Side-chain changes in a minibinder designed against a MarR-family regulator

The target was a MarR-family DNA-binding transcriptional regulator from Alphaproteobacteria.

Target sequence: MQPDDTMDMTRAVPERRKIELGLLENFVGMLLRAAYNEAFEDFARLLGSDTLKPGFFTVLTLVALNPGITQVEIGREARRDKSSVTKALRQMEDEGLIRRVRLEDDRRSYASYLTHEGAKLHRRMEIKAREHIAHLDAVIGVERKRVLVETLNDLIADLPPSAEESAGGTRAS

Starting binder sequence: MMKELFPYSSDEELDRLYRAFKKYFDKEFGEGQSERKFYRELGKFMYDVSANYDVDEEGLVAMALEVLQ

This is the structural model for those sequences.
């Protein structure tokens, strides 16, 4: 018998010493990583065999909404570096989900489009994404979500760029 | 460009799709628009067609032509 109602959960879980966290109690970086992992696992559970690697749904969605979007534009909007975006696009192209077409006026740029199979997959994923959003909204609450989103955007915008990112120049290249 | 986007469809079918969509596109957005805008709007259109049918690429092109008529 579990516990909440009738139990003495002597069989359940041994008493454990509270682990000291110190500065980690409010270490936003650790919390962001943990929250992301939990959110991704919820989405993956809903998607089942339609699951893509972390971050790939965002890229696929940008292509779906913006046919012909370039890797530079994706990197800017998804806040990912160019090499990571290019790798994701190549992998999705290899899987038949997108097609990249070189721009005739700018041979360094590719325009990305969904294939028919990519569009069908994205439609199925979008349905599950809306359900996933509802799961998170139920946990977070609408008003706290607004504050959370604003706070996260401020954090992303106001931290100084790393030395490596500054030296690497533009993500627009 | 059409063949790069729809490699499993015949050139004749793709020419028909191009002409049909361009007629719609010019009416909707006016003539003189960029090729990039043309293919962006074509992509949006084909995504919507994909949403309504479980067919292969050739079937998709055929359904798109029916919608544009």
């Amino acid at each position: 018998m579990q516990p909440d109602d009738t139990m003495d959960m002597t069989r359940a879980v041994p008493e454990r010493r509270k682990i000291e966290l110190g500065l980690l109690e409010n270490f936003v970086g650790m919390l962001l990583r943990a929250a992301y992992n939990e959110a991704f696992e919820d989405f993956a559970r809903l998607l089942g065999s339609d699951t893509l690697k972390p971050g790939f749904f965002t890229v696929l969605t940008l292509v779906a909404l913006n046919p012909g979007i370039t890797q530079v534009e994706i990197g800017r909007e998804a806040r990912r570096d160019k090499s990571s975006v290019t790798k994701a696009l190549r992998q999705m192209e290899d899987e038949g989900l997108i097609r990249r077409v070189r721009l005739e006026d700018d041979r360094r740029s590719y325009a990305s489009y969904l294939t028919h199979e990519g569009a069908k997959l994205h439609r199925r994923m979008e349905i599950k994404a809306r359900e996933h959003i509802a799961h998170l909204d139920a946990v977070i609450g609408v008003e706290r979500k607004r504050v959370l989103v604003e706070t996260l955007n401020d954090l992303i915008a106001d931290l100084p760029p790393s030395a490596e990112e500054s030296a690497g120049g533009t993500r627009a290249s | 460009m059409m063949k790069e986007l729809f490699p499993y469809s015949s050139d004749e079918e793709l020419d028909r799709l191009y002409r049909a969509f361009k007629k719609y596109f010019d009416k909707e957005f006016g003539e003189g628009q960029s090729e990039r805008k043309f293919y962006r709007e074509l992509g949006k259109f084909m995504y919507d067609v994909s949403a309504n049918y479980d067919v292969d690429e050739e079937g998709l092109v055929a359904m798109a032509l029916e919608v544009l008529q």

All structures and effects on binding described here were computed by a model, not measured in a laboratory.

The first mutant combined Y47R and S50T in the binder's second helix. Y47 had packed against target A64, L114 and A119 and hydrogen-bonded to H122, while S50 had only grazed target H116 and A119. Per the model, the pair probably impaired recognition of the target severely. The mutant could not be placed reliably on the target. Arginine may have suited the largely nonpolar patch poorly, although the two changes were not separated.

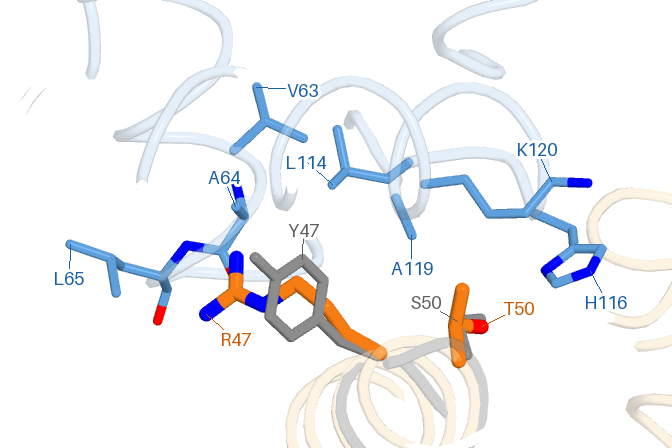
Y47R and S50T overlaid on the earlier design's pose near target A64, L114, H116 and A119, with old side chains gray, new ones orange and target residues blue. Throughout, dashed lines are the polar contacts of just the one model drawn; the text counts only contacts that most of the models share.

The second mutant replaced the same tyrosine alone, with Y47M. The predicted interaction lost a great deal of strength against the template, the best design up to that point. Again no dependable pose emerged. Methionine is nonpolar but has neither a ring nor a hydroxyl, suggesting that the site needed tyrosine's shape, its hydrogen bond, or both.

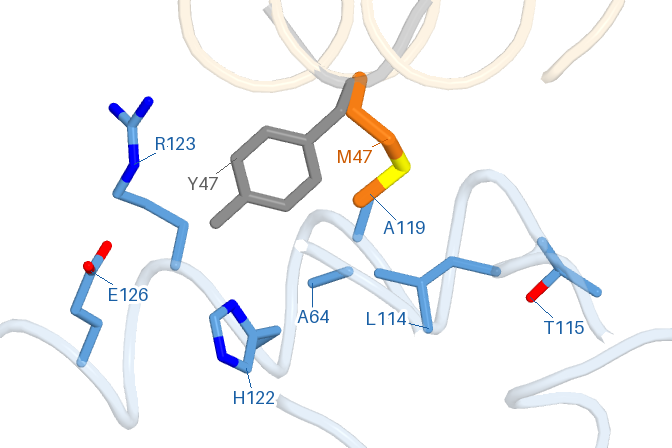
Y47M overlaid on the earlier design's pose near target A64, L114, A119 and H122.

The third mutant carried D56T, at a loop position that had barely reached target H116. According to the prediction, this made the binder much better at holding the target, and it became the template. T56 was just as peripheral, but neighboring binder E57 now packed on H116, despite lying near the like-charged target E117. Removing a negative charge may have helped the start of the third helix settle there.

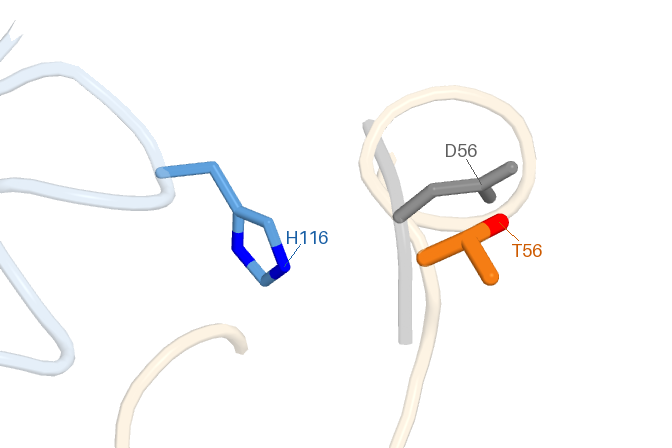
D56T beside target H116.

The fourth mutant paired F45L in the second helix with L65I in the third. Neither original residue had a steady target contact. Against the target, this variant was predicted to perform better than the template, and both changes were kept. The new residues made no steady contact either, so the interface did not explain the gain. Altered packing within the binder was possible, but neither change could be credited alone.

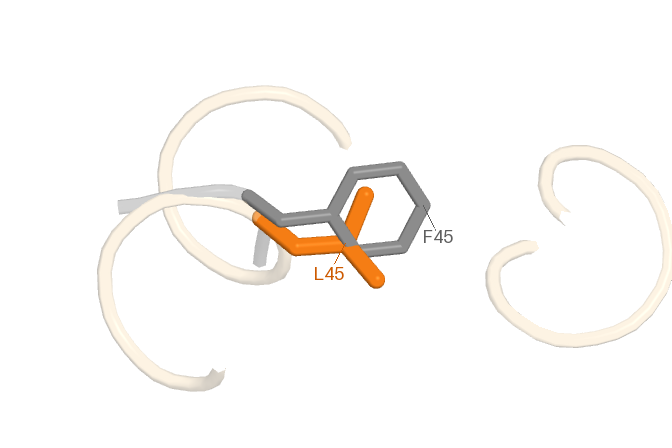
F45L, with no target residue near enough to be drawn.

The fifth mutant introduced S50I. In the current template, S50 packed on target H116 and hydrogen-bonded to it. Per the model, the change probably impaired recognition. Isoleucine touched target H116, A119 and K120 but could not form the hydrogen bond. Binder N52 also lost its hydrogen bond to target R123, and binder L60 its packing on H116. The wider nonpolar contact apparently did not repay these losses.

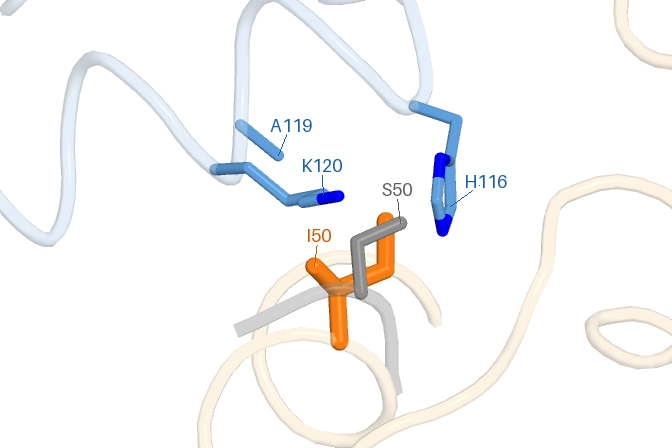
S50I with target H116, A119 and K120.

The sixth mutant combined M1I and R36Q. M1, in the N-terminal loop, had packed on target V101 and Y113, and R36, in the second helix, had formed a salt bridge with target E73. The modelled interaction was far weaker than the template's. I1 retained only V101, and the neutral Q36 had no steady partner. Either loss could have been responsible.

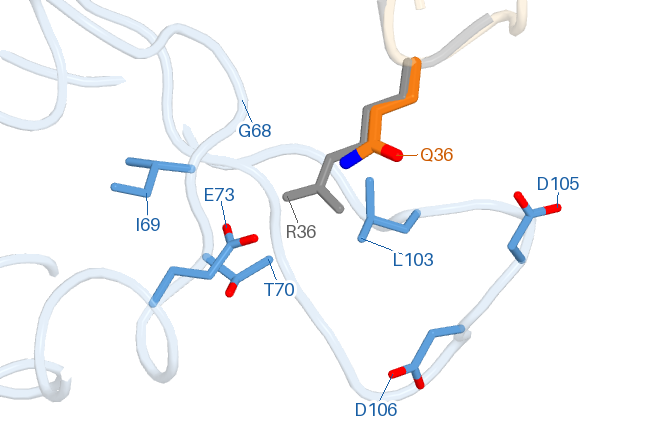
R36Q near target G68, T70 and E73.

The seventh mutant joined R36H to E57L, replacing the binder's partner for target E73 and the glutamate resting on target H116 near E117. According to the prediction, the binder became worse at holding the target. H36 merely brushed target G68, whereas L57 still packed on H116 and removed the like-charge pairing. The missing salt bridge was a plausible cause, since histidine is shorter than arginine and usually uncharged, but its effect was not isolated.

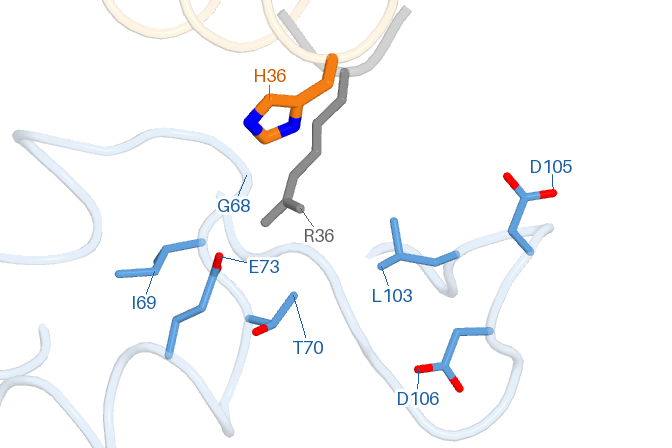
R36H near target G68, T70 and E73.

The eighth mutant carried L5A in the N-terminal loop. L5 had packed on target Y113 and made a backbone hydrogen bond to target R99. In the model, this variant performed far worse than the template. The backbone bond survived, but both position 5 and binder M1 lost contact with Y113. Leucine therefore seemed to cover the aromatic ring and also help position its neighbor.

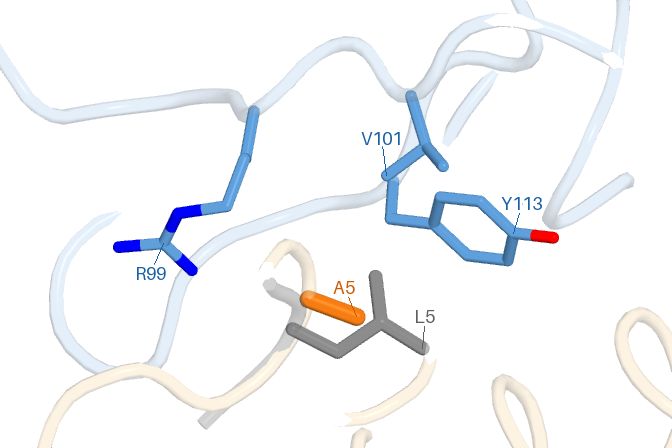
L5A with target R99, V101 and Y113.

The ninth mutant, S50H, again replaced the serine bonded to target H116. Per the model, it probably impaired recognition severely. H50 packed on target H116 and A119 without the hydrogen bond. Binder Y47 lost its packing on target A64 and H122, and binder N52 its bond to target R123. As with isoleucine, a larger side chain appeared to disturb the surrounding contacts.

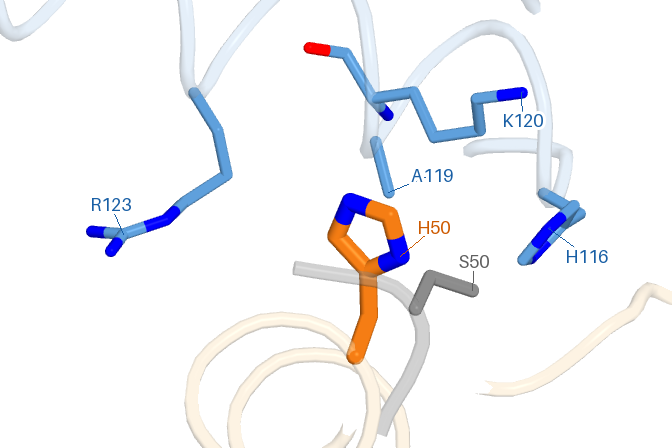
S50H with target H116, A119, K120 and R123.

The tenth mutant made the change D48E in the second helix, where aspartate had only skimmed target R123. The computed interaction lost much of the template's strength. E48 remained equally marginal, while binder R36 gained a hydrogen bond to the backbone of target G68 and binder Y47 gained packing on R123. These contacts did not account for so large a decline.

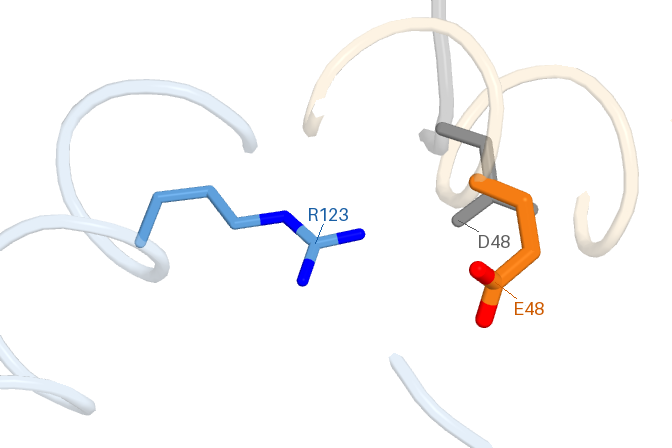
D48E beside target R123.

The eleventh mutant combined M1W and N52Y. M1 had lain against target V101 and Y113, and N52, in the second helix, had hydrogen-bonded to target R123. According to the prediction, the pair left the binder worse at holding the target. Yet W1 kept both contacts, Y52 added packing on R123 to the hydrogen bond, and binder R36 bonded to the backbone of target G68. The contacts offered no explanation, and neither change could be singled out.

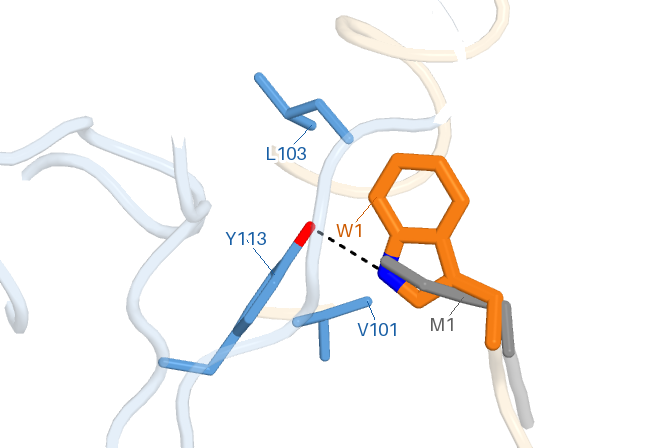
M1W with target V101, L103 and Y113.

The twelfth mutant, L5W, enlarged the leucine that packed on target Y113 and bonded through its backbone to target R99. Against the target, it was predicted to perform worse than the template. Tryptophan preserved both interactions, so no lost contact explained the result. Taken with L5A, this suggested that leucine's intermediate size fitted the site better than either extreme.

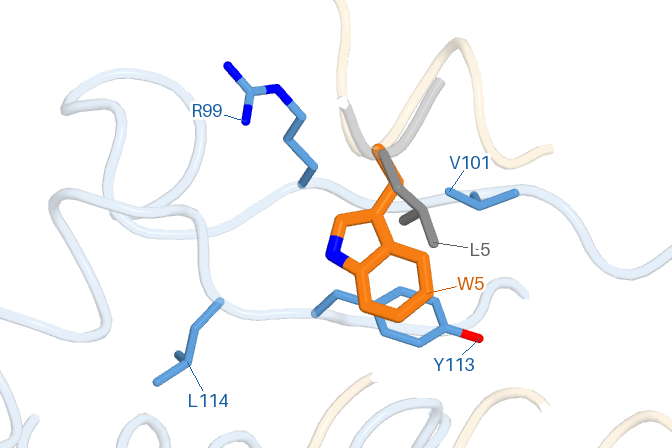
L5W with target R99, V101 and Y113.

The thirteenth mutant introduced A51V in the second helix, where alanine had packed on target R123. Per the model, it probably enhanced recognition, and it became the template. V51 reached target A119 as well as R123, and binder E57 gained a salt bridge with target R99. The backbone bond from binder E4 to R99 and the bond from binder N52 to R123 disappeared. Valine's two extra carbons may have filled space against the target helix, which, with the new charge pair, could have outweighed those losses.

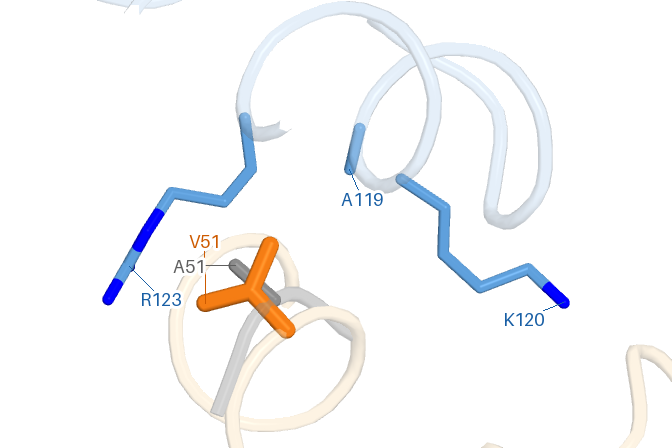
A51V with target A119, K120 and R123.

The fourteenth mutant paired V55F with E57K. V55, in the loop before the third helix, had made a backbone hydrogen bond to target H116, while E57 had packed on H116 and paired with target R99. The predicted interaction lost strength against the template. F55 kept the backbone bond and added packing on H116, and binder E4 regained its backbone bond to R99. K57 still touched H116 but lost the salt bridge. The charge reversal was a plausible cause, although a cost from phenylalanine could not be excluded.

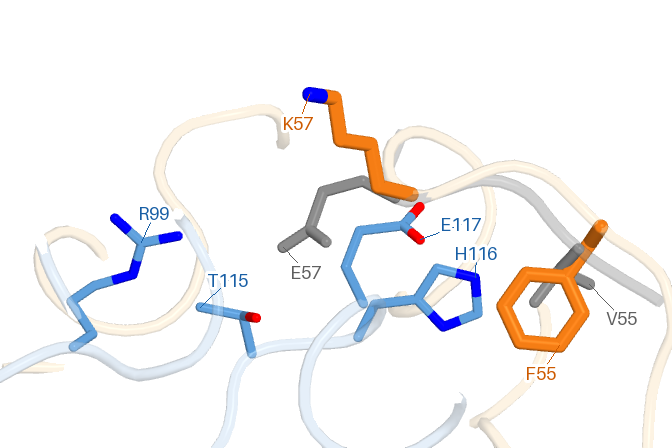
E57K and V55F with target R99, H116 and E117.

The fifteenth mutant combined E4Y and L5F in the N-terminal loop. E4 had packed on target V101, and L5 had engaged target Y113 and R99. According to the prediction, the binder became much worse at holding the target. Y4 packed on target R99, R100 and V101 and hydrogen-bonded to R99 and R100, whereas F5 kept Y113 but lost its backbone bond to R99. Two adjacent rings may have shifted the loop unfavorably despite the added contacts, though their effects were not separated.

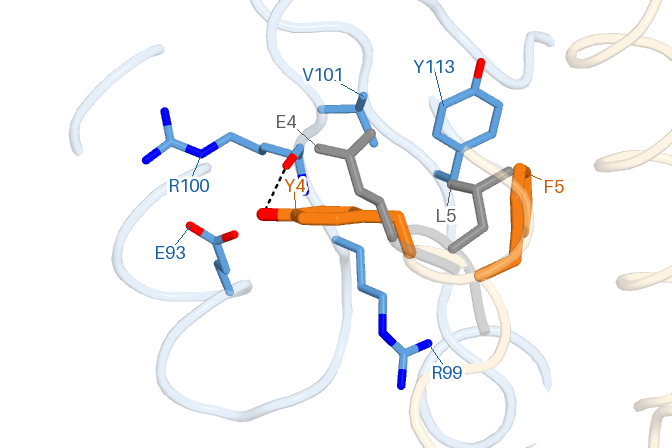
E4Y and L5F with target R99, R100, V101 and Y113.

The best design overall was the thirteenth mutant, which carried F45L, A51V, D56T and L65I. It was predicted to bind far better than the starting design, with a confidently modelled interface.

Final binder sequence: MMKELFPYSSDEELDRLYRAFKKYFDKEFGEGQSERKFYRELGKLMYDVSVNYDVTEEGLVAMAIEVLQ

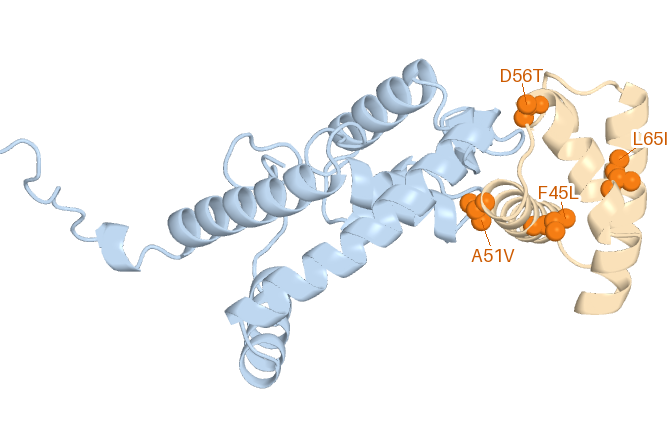
The final complex, with the target pale blue, the binder pale orange and side chains differing from the start shown as orange spheres.

For this target, the predictions favored a binder with tyrosine at position 47, packed against target A64, L114 and A119 and bonded to H122. Nearby, they favored a small hydrogen-bonding serine at 50 for target H116 and a compact nonpolar valine at 51 for target A119 and R123. Target Y113 was best served by leucine at 5, accompanied by methionine at 1. Arginine at 36 and glutamate at 57 complemented target E73 and R99, although both were changed only alongside other residues. Away from the main contacts, threonine at 56, aspartate at 48 and the L45 and I65 pair were preferred. The predictions argued against replacing Y47, enlarging S50, making L5 much smaller or larger, or giving up the salt bridges. Every mutant that introduced a bulky aromatic residue fared worse in the model, even when it added contacts.